Client: The target is the S4 RNA-binding domain of Clostridium perfringens tyrosine--tRNA ligase.

Target sequence: AELLDILVEAEIVPSKAEGKRLVKQGGLSLNGEKVADFKKTLEEADFENGEVLIKRGKKNYNKIV

Starting minibinder: SYHDYRGAEFIEKRGRTLIYSAGDLHVEIKDRGRSYIISVQDKDGNVMRIVMRGRLSFRQLMIHAVALVKAMRTDSDEEADRIIEEAIEEVRQ

Here is the predicted structure of the unmutated complex.
């Protein structure tokens, strides 16, 4: 499944369009690495100890379990 | 039951969302049917959130909520991560 669709469902971003802007601005990271492709899918390999950490800027910490 | 738990004060249930406060921190536990969104926000706009798939008891949900409150109050990212990890592991046991 696309990462941005998951982030919208989780209310981490308000819309897919805003998520795309955030990725283009370099404001979204997954497990400490910037997300460069707004079409990225969330894969099993992205989970570390059953968890994925999504940070949005400096003020927005999100863990998906 | 929606009662106070370990320093988090129950405020109200708004639809499928439980709302708590812990000092000036705003806490929400939202039931999405197949998952829960547990979030804490401070007055400066900082947000910490855990999205949990599956079924959780009230106690399990509150363990995560209290952990996010504690994590929001810590000085370091590493300590905050440790607090949240301990809560996730506590629930898994």
């Amino acid at each position: 499944a696309e990462l941005l669709d998951i982030l919208v469902e989780a209310e981490i971003v308000p819309s897919k369009a805003e998520g795309k802007r955030l990725v283009k601005q370099g404001g979204l990271s997954l497990n400490g690495e910037k997300v460069a492709d707004f079409k990225k899918t969330l894969e099993e390999a992205d989970f570390e100890n059953g968890e994925v950490l999504i940070k949005r800027g400096k003020k927005n910490y999100n863990k998906i379990v | 039951s929606y009662h106070d738990y370990r320093g988090a004060e129950f405020i109200e249930k708004r639809g499928r969302t439980l709302i708590y406060s812990a000092g000036d921190l705003h806490v929400e536990i939202k039931d999405r049917g197949r998952s829960y969104i547990i979030s804490v926000q401070d007055k400066d706009g900082n947000v910490m959130r855990i999205v949990m798939r599956g079924r959780l008891s009230f106690r399990q949900l509150m363990i995560h909520a209290v952990a996010l409150v504690k994590a929001m109050r810590t000085d370091s990212d590493e300590e905050a991560d440790r607090i949240i990890e301990e809560a996730i592991e506590e629930v898994r046991q």

Consultant: Every structure and binding outcome here is predicted; none is measured.

Client: What happens to affinity when Arg49→Thr and Arg53→Leu enter the binder?

Consultant: Predicted affinity rises, making this the best design so far. Leu53 keeps the backbone hydrogen bond to target Val65 and adds packing against target Ile64, a plausible hydrophobic gain. Thr49 still touches target Ile12 but loses arginine's backbone pairing with target Tyr61. The pose also shifts, and neither edit earns sole credit.

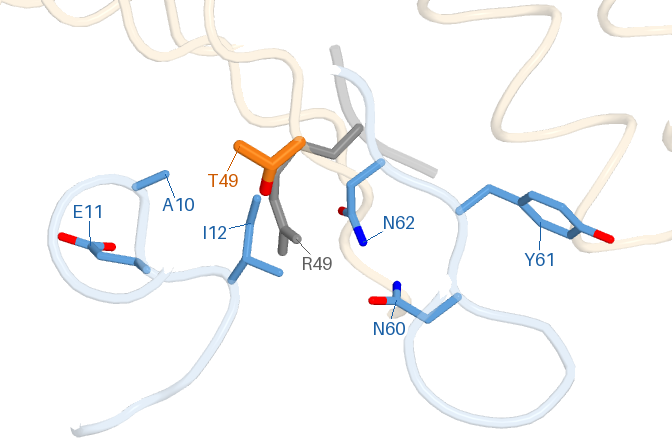
Arg49→Thr, with the old side chain gray, the new one orange, and target residues including Ile12, Tyr61 and Asn62 blue. Only one of the repeated predictions is pictured each time, with dashes for its possible hydrogen bonds; the text follows the consensus of the predictions, so the two can differ.

Client: Building on that, does the binder attach better after Met48→Glu, Leu53→Pro, Asp75→Asn and Arg92→Met?

Consultant: No, it is predicted to attach far less well, with no reliable placement. Proline lacks the amide hydrogen used in strand pairing, which may disrupt the link to target Val65. Asn75 also lacks the charge for aspartate's salt bridge to target Lys59.

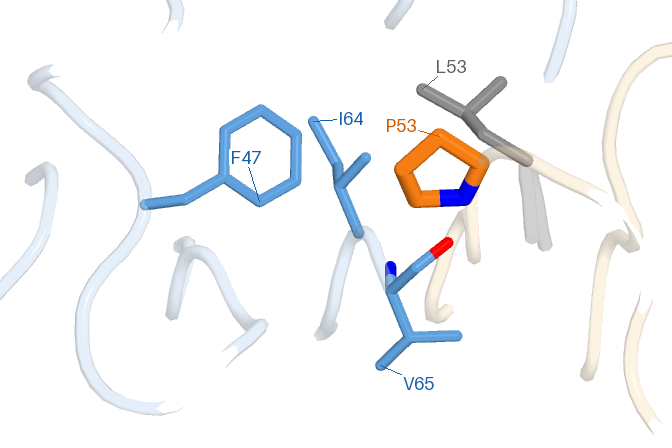
Leu53→Pro laid onto the earlier pose, beside target Phe47, Ile64 and Val65.

Client: Claim: the mutant with Ser35→Phe and Leu53→Arg binds about as well as the best design so far. True or false?

Consultant: False; modelled binding is far worse. Arg53 leaves target Ile64 and Val65 for Glu44, Phe47 and Gly50, apparently drawing the binder's strand out of position. Neither serine nor phenylalanine at 35 makes steady contact here.

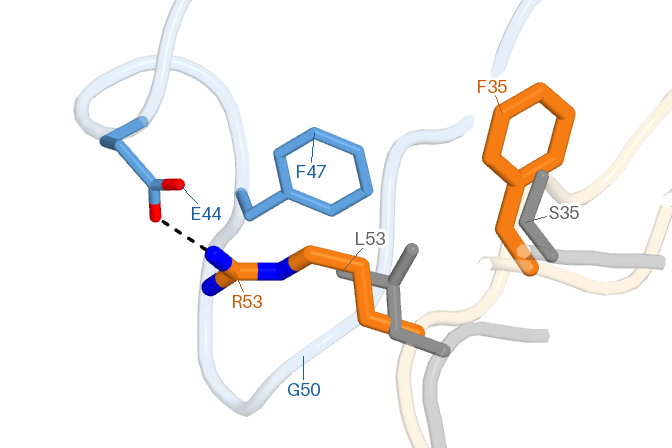
Leu53→Arg and Ser35→Phe with target Glu44, Phe47 and Gly50, the old binder overlaid on the new pose.

Client: Would you expect Met48→Lys and Leu53→Arg to loosen the binder's hold?

Consultant: Yes, the predicted hold loosens greatly, leaving the pose uncertain. Met48 only grazes the target, whereas Leu53 rests against target Ile64. Since the previous mutant also carries Arg53, losing leucine is the likelier cause in this background.

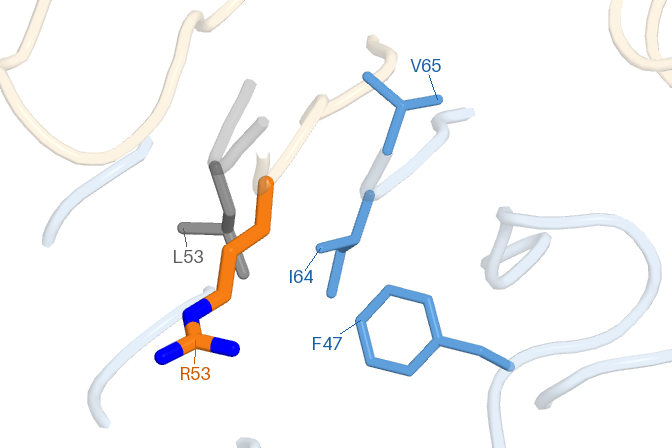
Leu53→Arg laid onto the earlier pose, near target Phe47, Ile64 and Val65.

Client: Give me a call on Ala71→Thr, Met72→Arg, Ile84→Val and Arg92→Leu: keep, cut, or indifferent?

Consultant: Cut; computed binding worsens sharply, with no dependable pose. Beforehand, Ala71, Met72 and Ile84 lie against target Tyr61, Lys59 and Lys63, respectively. Arginine might repel that Lys59, and the smaller valine might leave a gap.

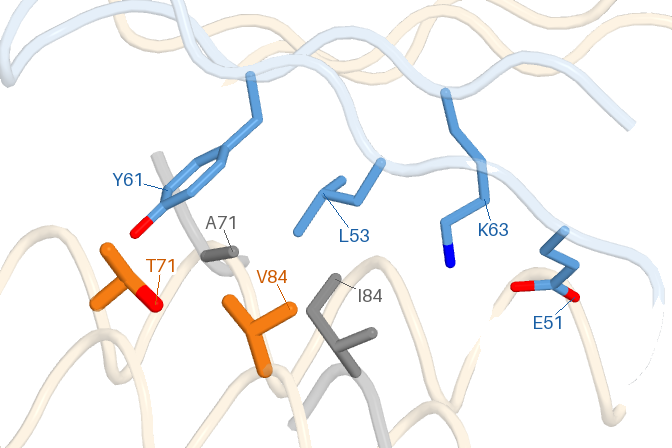
Ile84→Val and Ala71→Thr near target Leu53, Tyr61 and Lys63.

Client: What happens to affinity with Lys30→Gln, Val51→Leu, Asp75→Tyr and Asp77→Val?

Consultant: Predicted affinity falls steeply. Salt bridges to target Glu11, Lys59 and Lys55 disappear. Leu51 pairs with target Tyr61 and Lys63, where valine pairs with Lys63 and Val65, suggesting that the strand slips by two residues.

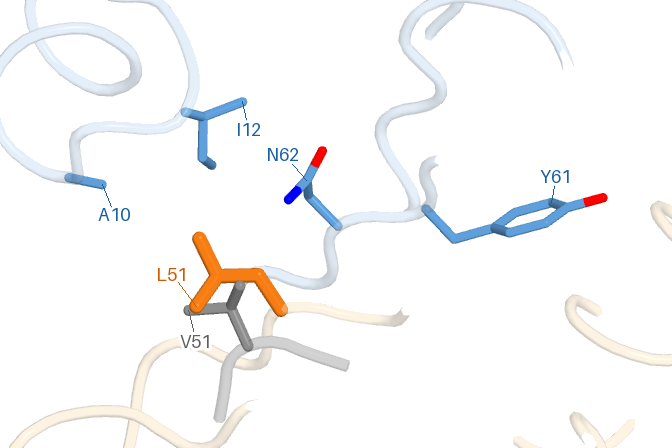
Val51→Leu near target Ile12, Tyr61 and Asn62, the old binder overlaid on the new pose.

Client: Does the binder attach better after Thr49→Gln and His64→Leu?

Consultant: No, modelled attachment is much weaker, and no clear pose emerges. Leucine cannot reproduce histidine's hydrogen bond to target Lys63, and glutamine may fit against target Ile12 less well than threonine. Either edit could be responsible.

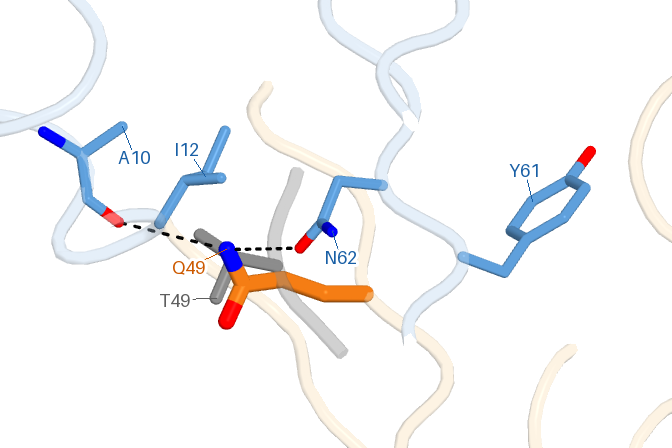
Thr49→Gln beside target Ile12, Tyr61 and Asn62.

Client: Claim: Met52→Arg with Met72→Leu leaves binding about equal. True or false?

Consultant: False; predicted binding is far worse, without a trustworthy pose. Met52 covers target Val65, and Met72 lies against target Lys59. Charged arginine may suit that valine poorly, though branched leucine could also disturb the packing.

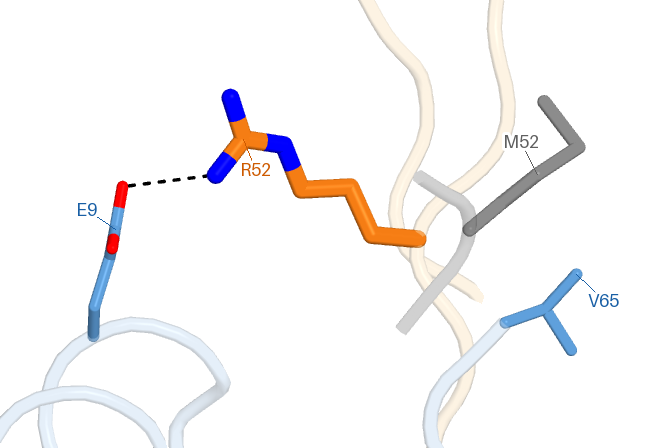
Met52→Arg near target Glu9 and Val65.

Client: Would you expect Arg32→Lys and His64→Tyr to loosen the hold?

Consultant: Yes, the computed hold is far looser and the placement unresolved. Arg32 engages both the backbone of target Glu9 and the charge of target Glu11, which lysine's single amino group may struggle to do. Tyrosine may also crowd histidine's spot against target Lys63 and Val65.

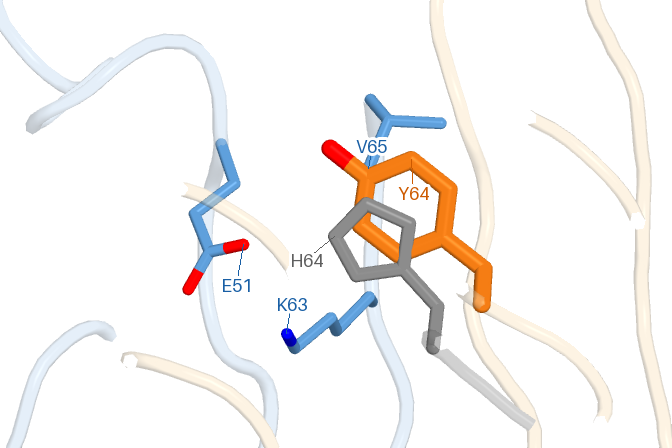
His64→Tyr laid onto the earlier pose, beside target Glu51, Lys63 and Val65.

Client: Your call on Thr49→Leu and Ile88→Tyr: keep, cut, or indifferent?

Consultant: Cut; predicted binding worsens greatly, and the binder docks differently. Leu49 still touches target Ile12 but pairs with target Ile54 instead of Lys63. Tyr88 retains isoleucine's contact with target Asn49 but not Glu51. The altered strand pairing may be costly.

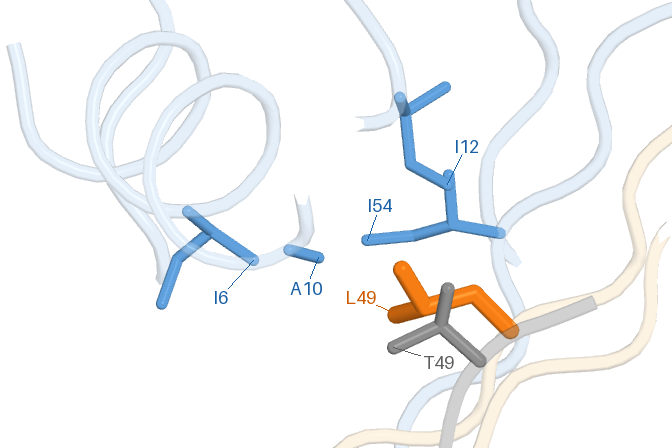
Thr49→Leu near target Ile12 and Ile54, the old binder overlaid on the new pose.

Client: What happens to affinity with Ser35→Phe, Met48→Lys, Thr49→Arg and Met52→Tyr?

Consultant: Predicted affinity rises, so this becomes the best design so far. Arg49 regains backbone pairing with target Tyr61 and lies along target Ile12 and Asn62, hydrogen-bonding to the latter. Phe35 and Lys48 add packing against target Glu9 and Tyr61, respectively, while Tyr52 takes over methionine's contact with target Val65. Phe35 and Lys48 also appear in much weaker mutants carrying Thr49 and Arg53, so context seems to matter.

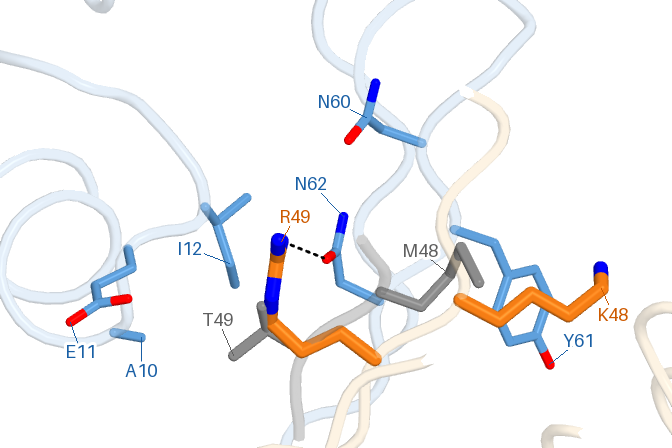
Thr49→Arg and Met48→Lys beside target Ile12, Tyr61 and Asn62.

Client: From that design, does attachment improve after Lys30→Thr, Asp81→Leu, Glu85→Gln and Arg92→His?

Consultant: No, expected attachment is far poorer, with no settled pose. Lys30 and Glu85 form salt bridges with target Glu11 and Lys63, while Asp81 and Arg92 hydrogen-bond to target Tyr61 and Asn49. Replacing them together probably strips too much polar support.

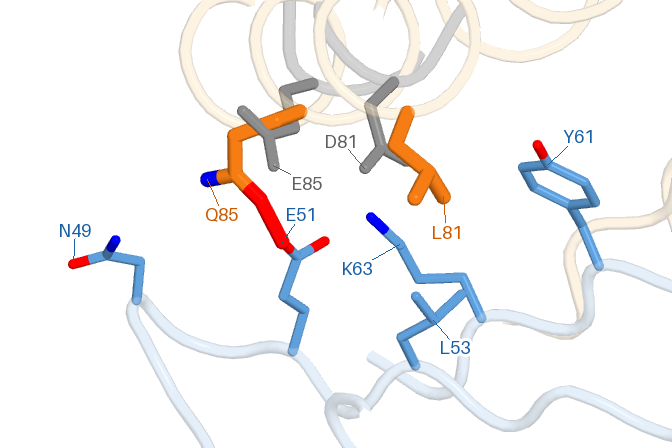
Asp81→Leu and Glu85→Gln near target Glu51, Tyr61 and Lys63.

Client: Claim: the mutant with Arg34→Tyr and Val51→Tyr roughly matches the best design so far. True or false?

Consultant: True, predicted binding is about equal, and neither edit is carried forward. Tyr51 preserves valine's contacts and adds packing and a hydrogen bond to target Glu9. That glutamate loses its bonds to binder Arg34 and Arg32, so gains and losses may cancel.

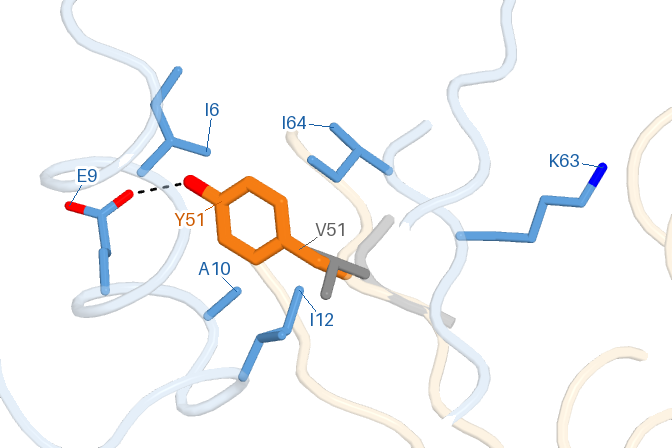
Val51→Tyr among target Glu9, Ala10 and Ile64.

Client: Would you expect Val51→Met and Ile88→Tyr to loosen the hold?

Consultant: Yes, the modelled hold loosens sharply. Met51 keeps valine's contacts and also reaches target Ile6, but Tyr88 gives up most of isoleucine's packing against target Glu51 and Val65. Nearby binder Glu85 and Arg92 lose their bonds to the target, suggesting that the ring unsettles this helix's fit.

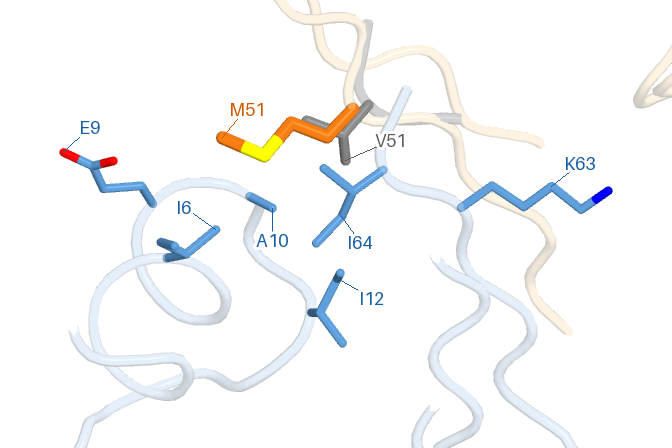
Val51→Met among target Ile6, Ala10 and Ile64.

Client: Keep, cut, or indifferent on Lys30→Gln, Phe35→Asp, Ile37→Tyr and Glu85→Arg?

Consultant: Cut; computed binding worsens. Gln30 and Arg85 forfeit salt bridges to target Glu11 and Lys63, although binder Asp81 picks up the latter. Asp35 loses phenylalanine's contact with target Glu9, perhaps through charge repulsion. Tyr37 hydrogen-bonds to that glutamate's backbone but drops isoleucine's packing against target Glu11.

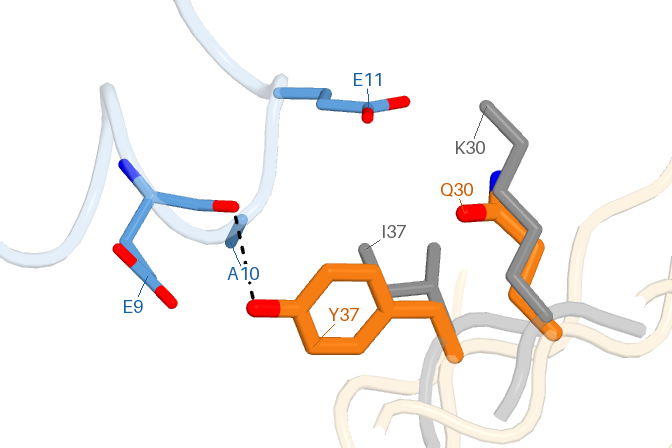
Ile37→Tyr and Lys30→Gln beside target Glu9, Ala10 and Glu11.

Client: What happens to affinity with Tyr52→Met, Leu53→Arg, His64→Leu and Asp81→Glu?

Consultant: Predicted affinity holds steady, so the best design so far stands. Met52 still covers target Val65, and Glu81 keeps the bond to target Tyr61 while bridging to target Lys63. Binder position 64 makes no steady contact either way. Arg53 trades target Ile64 for Phe47 but stays paired with Val65, possibly because binder Arg49 now steadies the strand.

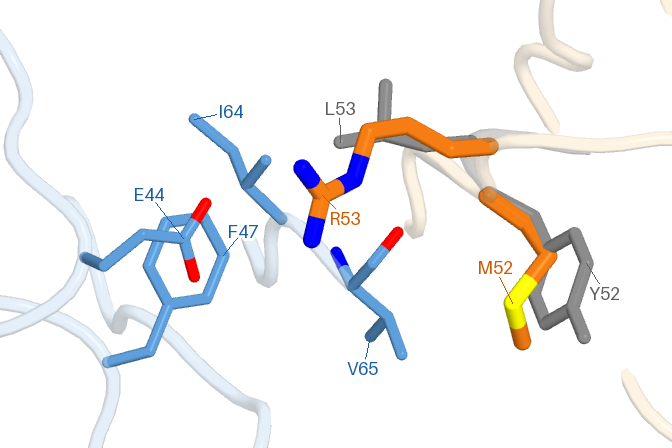
Leu53→Arg and Tyr52→Met near target Phe47, Ile64 and Val65.

Client: Does the binder attach better after Arg49→Met and Ile88→Val?

Consultant: No, it is predicted to attach far less well. The pose shifts, with Met49 pairing to target Ile54 instead of Tyr61 and Lys63 and losing the hydrogen bond to target Asn62. The shorter Val88 loses target Val65 and only brushes target Glu51. Both edits may contribute.

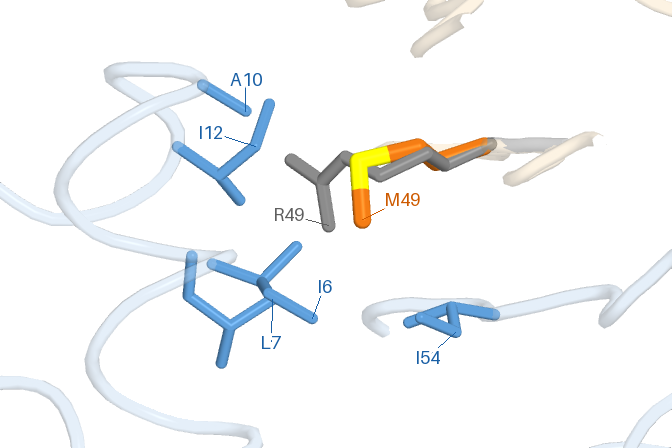
Arg49→Met near target Ile12 and Ile54, the old binder overlaid on the new pose.

Client: Claim: Val47→Phe, Val51→Met, Asp81→Trp and Arg92→Asn leave binding about equal. True or false?

Consultant: False; computed binding is far worse, with no credible pose. Val47 and Val51 pair with the target's strand, while Asp81 and Arg92 bond to target Tyr61 and Asn49. Added bulk and lost hydrogen bonds are plausible causes, but the contacts cannot settle which.

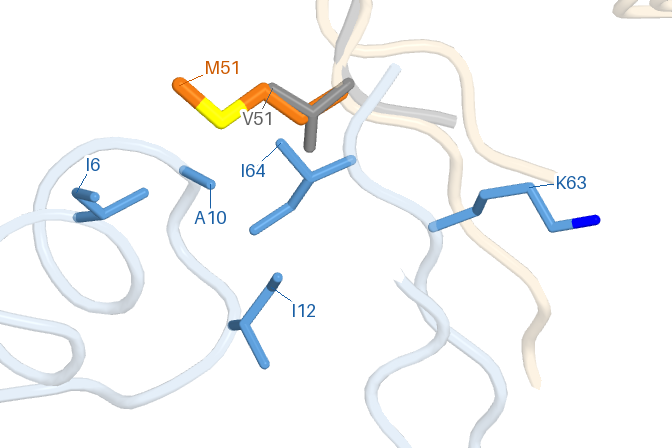
Val51→Met beside target Ala10, Lys63 and Ile64.

Client: Which design comes out best overall?

Consultant: The one carrying Ser35→Phe, Met48→Lys, Met52→Tyr and Arg53→Leu, with position 49 back at arginine. It is predicted to bind far better than the start, with a confidently modelled interface.

Its sequence: SYHDYRGAEFIEKRGRTLIYSAGDLHVEIKDRGRFYIISVQDKDGNVKRIVYLGRLSFRQLMIHAVALVKAMRTDSDEEADRIIEEAIEEVRQ

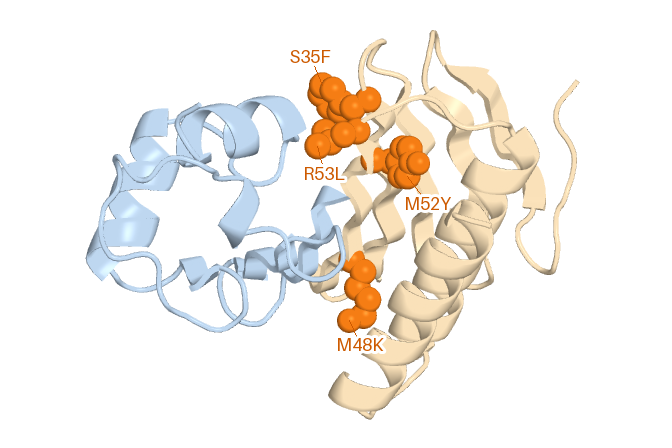
The final complex, target pale blue and binder pale orange, with side chains that differ from the start as orange spheres.

Client: What does this target want from a binder?

Consultant: The predictions favor a strand whose positions 47, 49, 51 and 53 pair backbone to backbone with target Lys59, Tyr61, Lys63 and Val65. Side-chain preferences are inferences, since every mutant combines edits. Binder position 49 suits arginine, which can both pack and hydrogen-bond, though threonine also serves. Valine or tyrosine at 51, tyrosine or methionine at 52, and leucine at 53 cover the nonpolar patch of target Ala10, Ile64 and Val65.

On one flank, the predictions favor positive binder Lys30, Arg32 and Arg34 facing target Glu9 and Glu11, with binder Phe35 and Ile37 packing alongside. On the other, they favor a binder helix offering an acid at 81 to target Tyr61, Glu85 to target Lys63, Ile88 to target Glu51 and Val65, and Arg92 to the backbone of target Asn49. They argue against proline in the pairing strand, leucine or methionine at binder position 49, resizing Ile88, and stripping the flanking charges.